# Antibody variants against a Synechococcus nitrogen assimilation regulatory protein

Target, a nitrogen assimilation regulatory protein from an unclassified Synechococcus (possibly one domain of it): MDRKPQVAFLDDDPRLRSLIAEELFDEGVQPLACTTGQELLDCLDVEKVDLILLDLMMPVMDGLTCLRHLNQRAEKIPVLLVTSFNDEAKRQEAIDNGATDYIIKSDLFERLPELLDRYLIKPRNSNDMA

Starting antibody Fv: VH: EVQLVQSGAEVKKPGSSVKVSCKASGGTLRSHPVSWVRQAPGQGLEWMGVILPIFGLANYAQKFQGRVTITADESTSTAYMELSSLRSEDTAVYYCARESRSENYQKYFEYWGQGTLVTVSS VL: NFMLTQPHSVSESPGKTVTISCTRSSGSIGSRGLQWYQQRPGSAPTTVIYDYSERHSGVPDRFSGSIDSSSNSASLTISGLKTEDEADYYCQSYDEETSHEVFGGGTKLTVL

Modelled complex:
């Protein structure tokens, strides 16, 4: 039996983090609710993560800075940038830095099942990749 | 200032288990990885594993897989390392270390506990 | 998956300069940072250098770190050597392939 897919997400709004975690759990996914870019990077250094939902604008480490660090890693994980704003310049910069897709927060919960179906990397059939 | 205070020295018989605690004061463990590192007499530092207290997620060095359990209680800012099926070669000083990231987001062990001597003898 | 190799011991006289090497066996030394820790007898390790060359708070500027891509190695250099520098020194880095932390074997510095 393959392991449960894990989705890490990063948003500084605690109410939104709780809602996202609940929706991910209801979709059969293990949610990893991060509050900082440091926590997100720490998750990736400890556990296998199959998809990242990343807040574009964050107080301590902005989403584009975090995205650049994710892009430097050897293992590439799909990254969906989530934001309250439709800012074309920031959207283009995110794509240039390796974001997989860009979504408006107000659309997230309605589209979450579709986004998971489209972008979630399935765990490998072989459980113990050496 | 963050300080990590570990439980006291222990003497154990082969085949038993030991559980060492590591409590943070002047800070928290919640948002920081906590590693356990041991040092046998006259030997070097050996990484055992890490926990992310906020998620309860742990990862272990292959050598200890199946014998070590690392946990955390974020409400008390305390991490624990339990090592089972003790052997004489497990005699060592056991350290906890809280990880931090640099400005370039490279990880390092910023704060270390004072160490806990575990002696395994028959 | 990689090893970090250090000389077992080095020695030098007070006031002189010593360099401790740390060689990575596979993959680039420059990929995931490299740290140096000092451990005096009977004490826990303390951070000296992180992220290749950054001094930890309170560490004198006579301690410096560097890397050399051609030899795939890092170096800890201590100038103006003092007797209080007598300690064990460990390099450490993260192995992204295994998600494990890797320590070098340690180097005993003796100040004669």

The site centered on an acidic target helix running through Q38, E39, L41, D42, C43, L44, D45 and V46. Around it lay the target's L32–C34 strand, M61, H69, and loops carrying E47 and R73–E75. Numbering is sequential along each chain shown.

All structures and effects came from a prediction model and its scoring of the interface, with no experimental check. Each mutant was made from and compared with the baseline, the best design up to that point.

## The end of the target helix

Heavy-chain K107L with light-chain R32N was computed to be strongly unfavorable. Both original side chains formed salt bridges with target D45, and the mutant had no reliable bound pose. Removing positive charge opposite an aspartate was a plausible cause, though this pair alone could not apportion the damage.

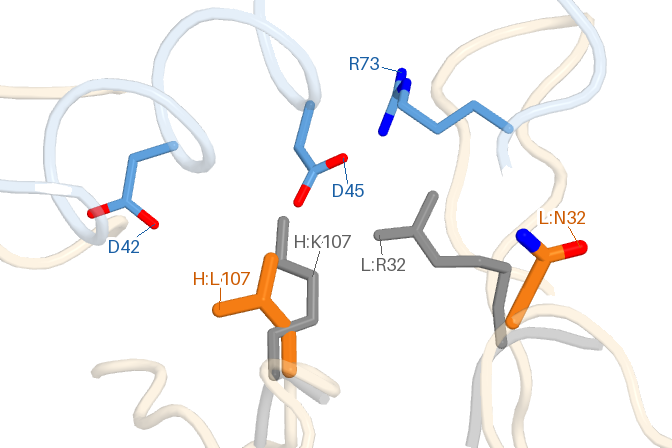
Heavy-chain K107L and light-chain R32N near target D42, D45 and R73, with old side chains gray, new ones orange and target residues blue. Only one of the repeated predictions is pictured each time, with dashes for its possible hydrogen bonds; some don't hold up in repeat predictions, and the text doesn't count them.

Heavy-chain L57W was predicted to diminish binding sharply. Leucine had rested against target L32 and E47, and the much larger indole may not have fitted there. The prediction was too uncertain to show new contacts.

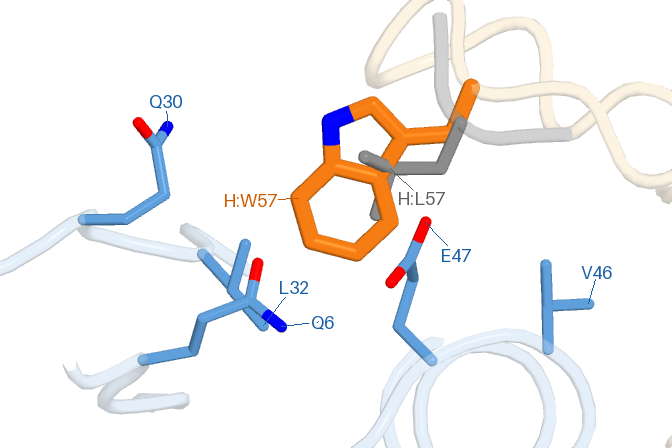
Heavy-chain L57W beside target L32, V46 and E47.

For light-chain S99N, the predicted effect was large and negative. Serine only grazed target D45 and the mutant could not be placed confidently, so the contacts did not explain the loss.

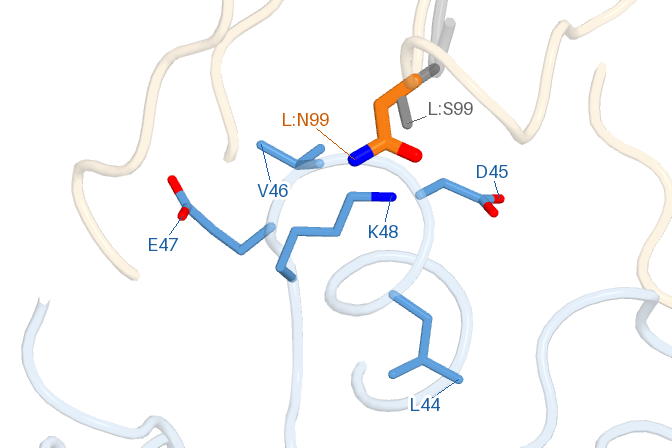
Light-chain S99N with target L44 through K48.

Heavy-chain N59S was far inferior by the score. Asparagine had only a marginal contact with target V46, too little to account for the drop or for the mutant's uncertain placement.

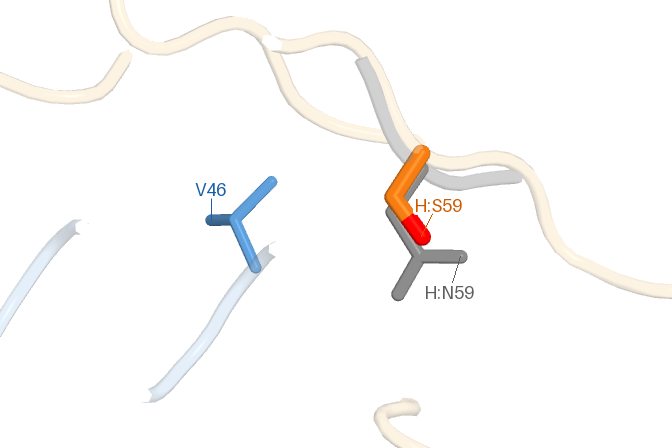
Heavy-chain N59S, overlaid on the baseline pose, near target V46.

Heavy-chain A58I/R101S was expected to be a much weaker binder. Alanine had merely brushed target V46 and E47. The arginine lay against target Q38 and L41, hydrogen-bonded to the L41 backbone and formed salt bridges with D42 and D45. Its removal was the likelier cause, but the changes were not separated and no dependable pose emerged.

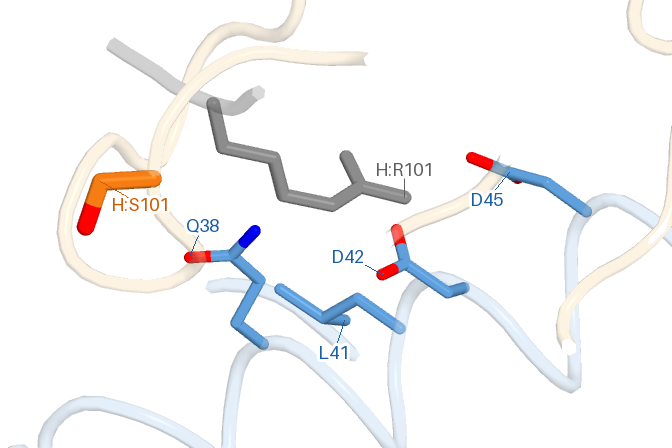
Heavy-chain R101S, overlaid on the baseline pose, with target Q38, L41, D42 and D45.

## CDR-H3 and neighboring loops

Heavy-chain E103D was computed to be highly unfavorable. Glutamate had no persistent target contact, and the mutant's docking was uncertain. Shortening the side chain might have disturbed the loop, but the contacts offered no explanation.

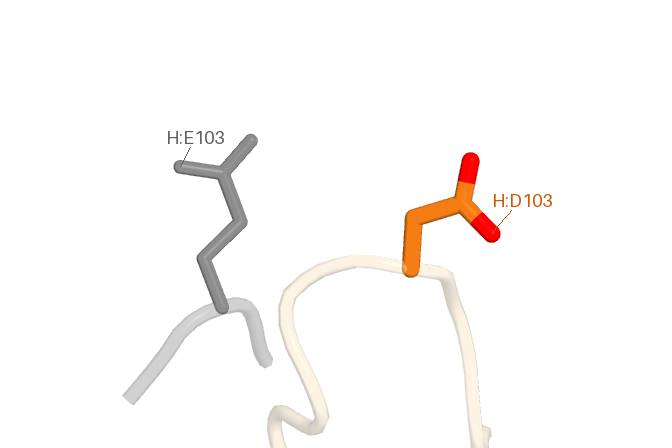
Heavy-chain E103D, overlaid on the baseline pose, with no target residue close enough to draw.

Heavy-chain K107F with light-chain E96D had a strongly negative predicted effect. Phenylalanine could not replace the lysine's salt bridge to target D45. The glutamate had touched target A74 and hydrogen-bonded to its backbone, which a shorter aspartate might not reach. Either could have mattered, and there was no trustworthy pose to inspect.

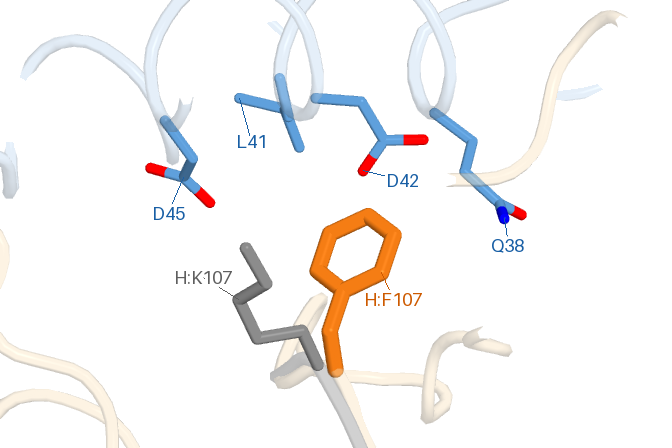
Heavy-chain K107F, overlaid on the baseline pose, near target Q38, L41, D42 and D45.

By the score, heavy-chain L57W/Y105F was greatly inferior. The leucine had contacted target L32 and E47, and the tyrosine target L41, M61 and H69, while the new contacts remained unresolved. Since L57W alone had caused a large loss, this said little about the tyrosine hydroxyl.

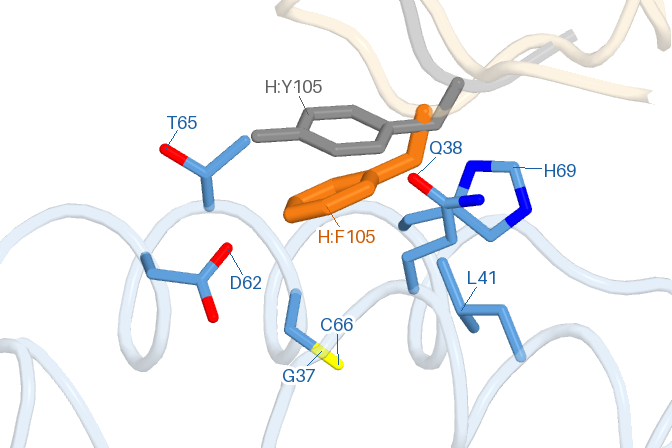
Heavy-chain Y105F among target Q38, L41, T65 and H69.

Heavy-chain N104S was predicted to diminish binding severely. Asparagine only skimmed target H69 and the mutant gave no convincing complex, leaving the cause unclear.

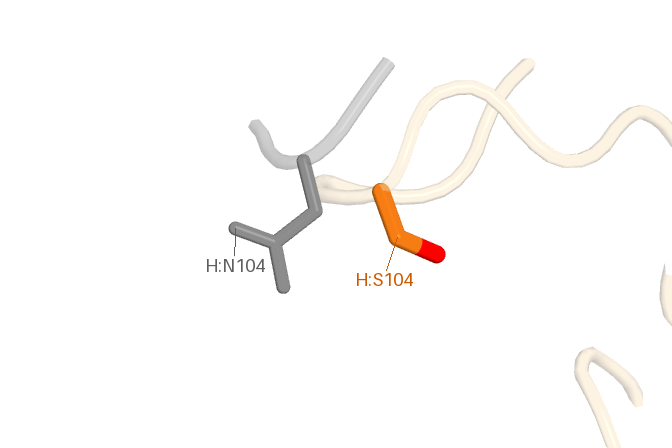
Heavy-chain N104S, with no target residue within drawing range.

With heavy-chain R101Y, a far weaker binder was expected. No reliable pose was found, but tyrosine could not reproduce arginine's charge pairing with target D42 and D45. Together with the earlier mutant containing serine here, this suggested that the position needed positive charge as well as reach.

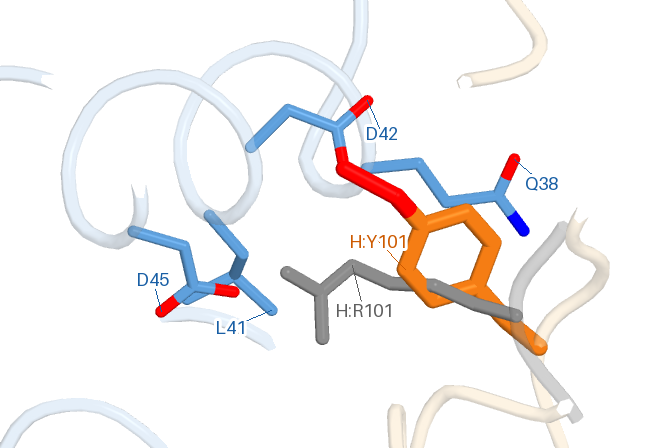
Heavy-chain R101Y facing target Q38, L41, D42 and D45.

## Polar contacts at target E39 and D45

Heavy-chain S31G with light-chain Y94N was computed to be unfavorable. Serine's packing and hydrogen bond with target E39 gave way to a faint glycine contact with target D42. Tyrosine had leaned on target D45 and hydrogen-bonded to its backbone, whereas asparagine made no lasting contact.

Elsewhere, heavy-chain R101 and light-chain E96 lost their hydrogen bonds to the target backbone, and light-chain R32 lost its salt bridge. Light-chain S99 gained packing and a hydrogen bond with target D45, apparently too little to compensate.

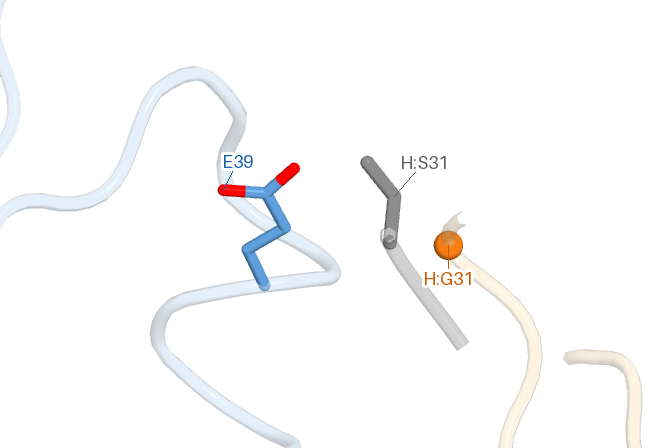
Heavy-chain S31G next to target E39.

The predicted effect of light-chain R32N alone was negative. Asparagine held no steady contact, and heavy-chain S31 stopped packing against target E39. Arginine's salt bridge to target D45 seemingly outweighed any repulsion from nearby target R73. The loss was smaller than when heavy-chain K107L accompanied it, implying that the lysine also mattered.

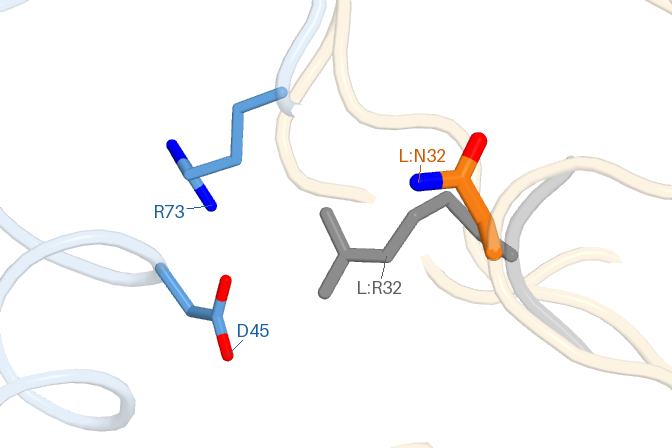
Light-chain R32N with target D45 and R73.

## CDR-H2 and CDR-L3 around target E47

Heavy-chain A58T was predicted to boost binding greatly, and it replaced the starting design as the baseline. Where alanine had hardly met target V46 and E47, threonine's backbone hydrogen-bonded to E47. Heavy-chain N59 gained a hydrogen bond to the target V46 backbone, and heavy-chain L57 settled against target C43 and V46, although heavy-chain L52 lost contact with V46. Since the new contacts came from backbone and neighbors, threonine probably helped by changing how the loop sat.

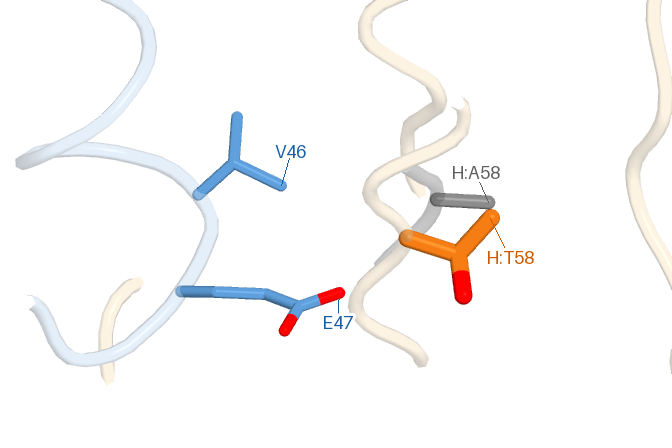
Heavy-chain A58T beside target V46 and E47.

Light-chain L34V/S99K was superior by the score, and both changes joined the baseline. Neither leucine nor valine made a steady target contact. Serine had only brushed target D45 and V46, but lysine stretched along target D45 and E47, hydrogen-bonded to the L44 backbone and formed a salt bridge with E75. A long cation plausibly suited this acidic patch despite nearby target R73, though its contribution was not isolated from L34V.

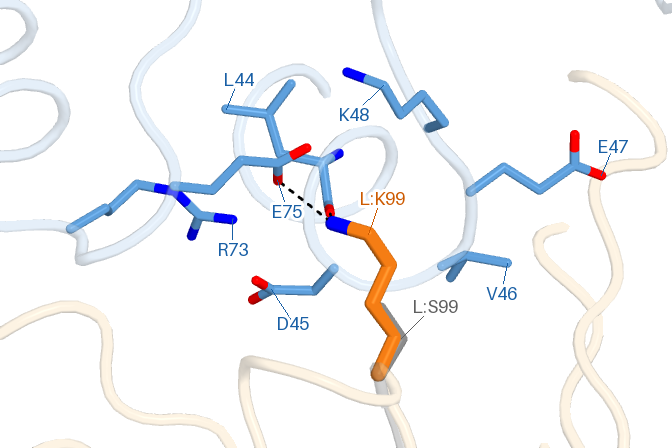
Light-chain S99K among target L44, D45, E47, R73 and E75.

Heavy-chain T58N was computed to be about neutral, so threonine stayed. Asparagine kept the backbone hydrogen bond to target E47, consistent with either small polar side chain supporting the same loop arrangement.

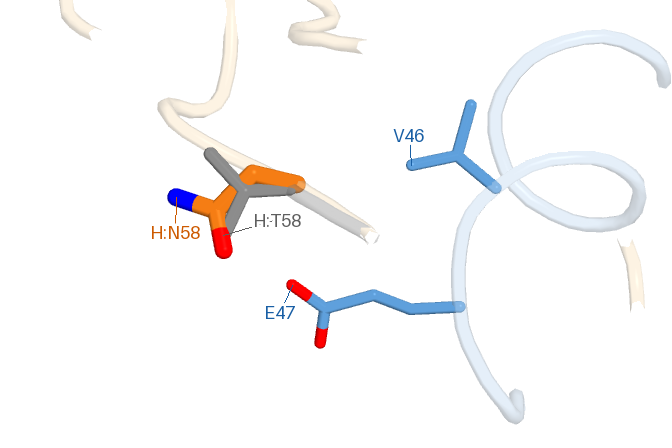
Heavy-chain T58N near target V46 and E47.

## The helix face at target L41 and D42

Heavy-chain P33H with light-chain R32Y was expected to be a weaker binder and was not kept. Proline had sat against target D42, while histidine touched both D42 and D45 and hydrogen-bonded to the D42 backbone. Tyrosine traded arginine's salt bridge with target D45 for a hydrogen bond to the target A74 backbone.

Heavy-chain K107 regained a salt bridge to target D45 that the baseline by then lacked. However, heavy-chain S31 lost its hold on target E39, and light-chain E96 came up against the like-charged target E75. These costs apparently exceeded the gains, though neither change could be blamed alone.

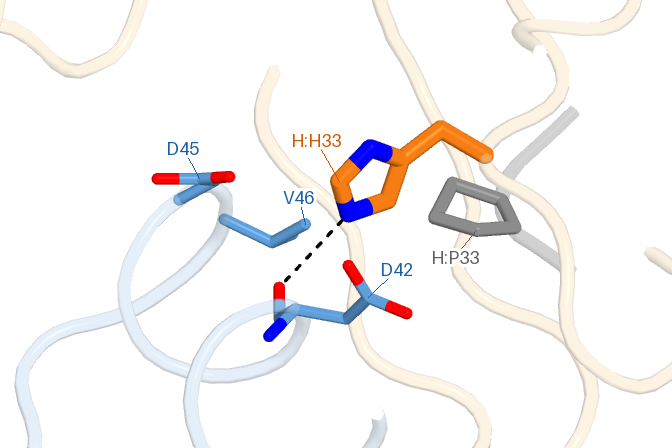
Heavy-chain P33H with target D42, D45 and V46.

Heavy-chain Y105L was roughly equivalent by the score, and tyrosine was retained. Leucine kept the packing against target L41 and H69 while giving up Q38 and M61, suggesting that a smaller hydrophobic side chain covered what mattered here.

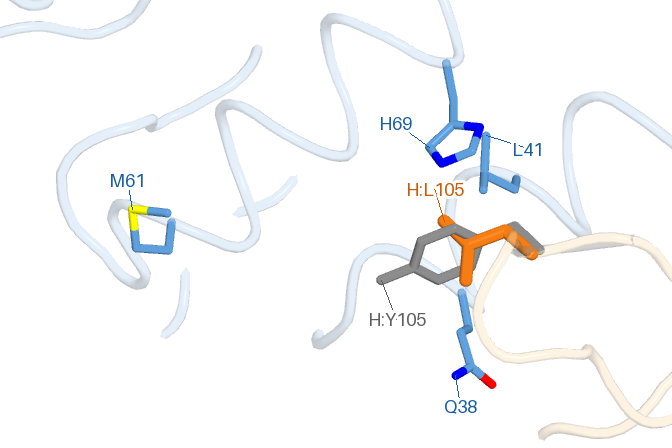
Heavy-chain Y105L among target Q38, L41, M61 and H69.

## The whole interface

The best design overall carried heavy-chain A58T and light-chain L34V/S99K. It was far superior to the start by the score, with a confidently predicted interface.

Final sequence: VH: EVQLVQSGAEVKKPGSSVKVSCKASGGTLRSHPVSWVRQAPGQGLEWMGVILPIFGLTNYAQKFQGRVTITADESTSTAYMELSSLRSEDTAVYYCARESRSENYQKYFEYWGQGTLVTVSS VL: NFMLTQPHSVSESPGKTVTISCTRSSGSIGSRGVQWYQQRPGSAPTTVIYDYSERHSGVPDRFSGSIDSSSNSASLTISGLKTEDEADYYCQSYDEETKHEVFGGGTKLTVL

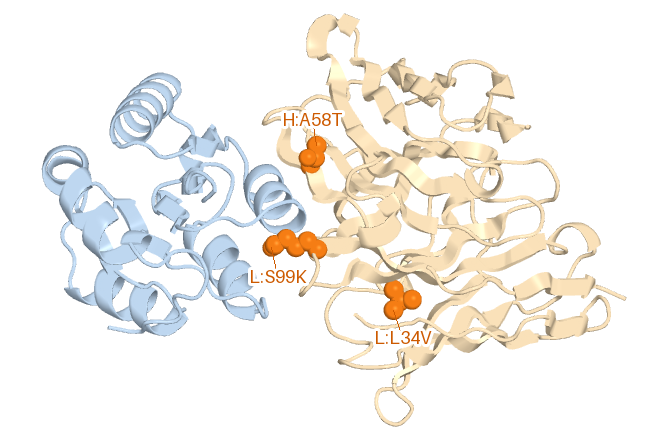
The final complex, with the target pale blue, the binder pale orange and side chains that differ from the start as orange spheres.

The predictions favored long, positive side chains around the target's acidic residues: heavy-chain R101 at target D42 and D45, heavy-chain K107 and light-chain R32 at target D45, and light-chain K99, tested only alongside light-chain V34, at target E75.

They also favored threonine or asparagine at heavy-chain position 58, with its backbone bonded to target E47 and heavy-chain N59 bonded to the target V46 backbone. Hydrophobic heavy-chain V50, L52, F55 and L57 covered the target's L32–C34 strand, C43 and V46, and either tyrosine or leucine served at heavy-chain position 105. Heavy-chain S31 and light-chain Y94 and E96 supplied hydrogen bonds, although none was changed alone.

The predictions argued against neutralizing the cations facing target D42 and D45, or putting tryptophan at heavy-chain position 57. Even modest changes at positions with little target contact, namely heavy-chain N59S, E103D and N104S and light-chain S99N, were strongly disfavored in the starting design, so sparse contact did not make a position safe to change.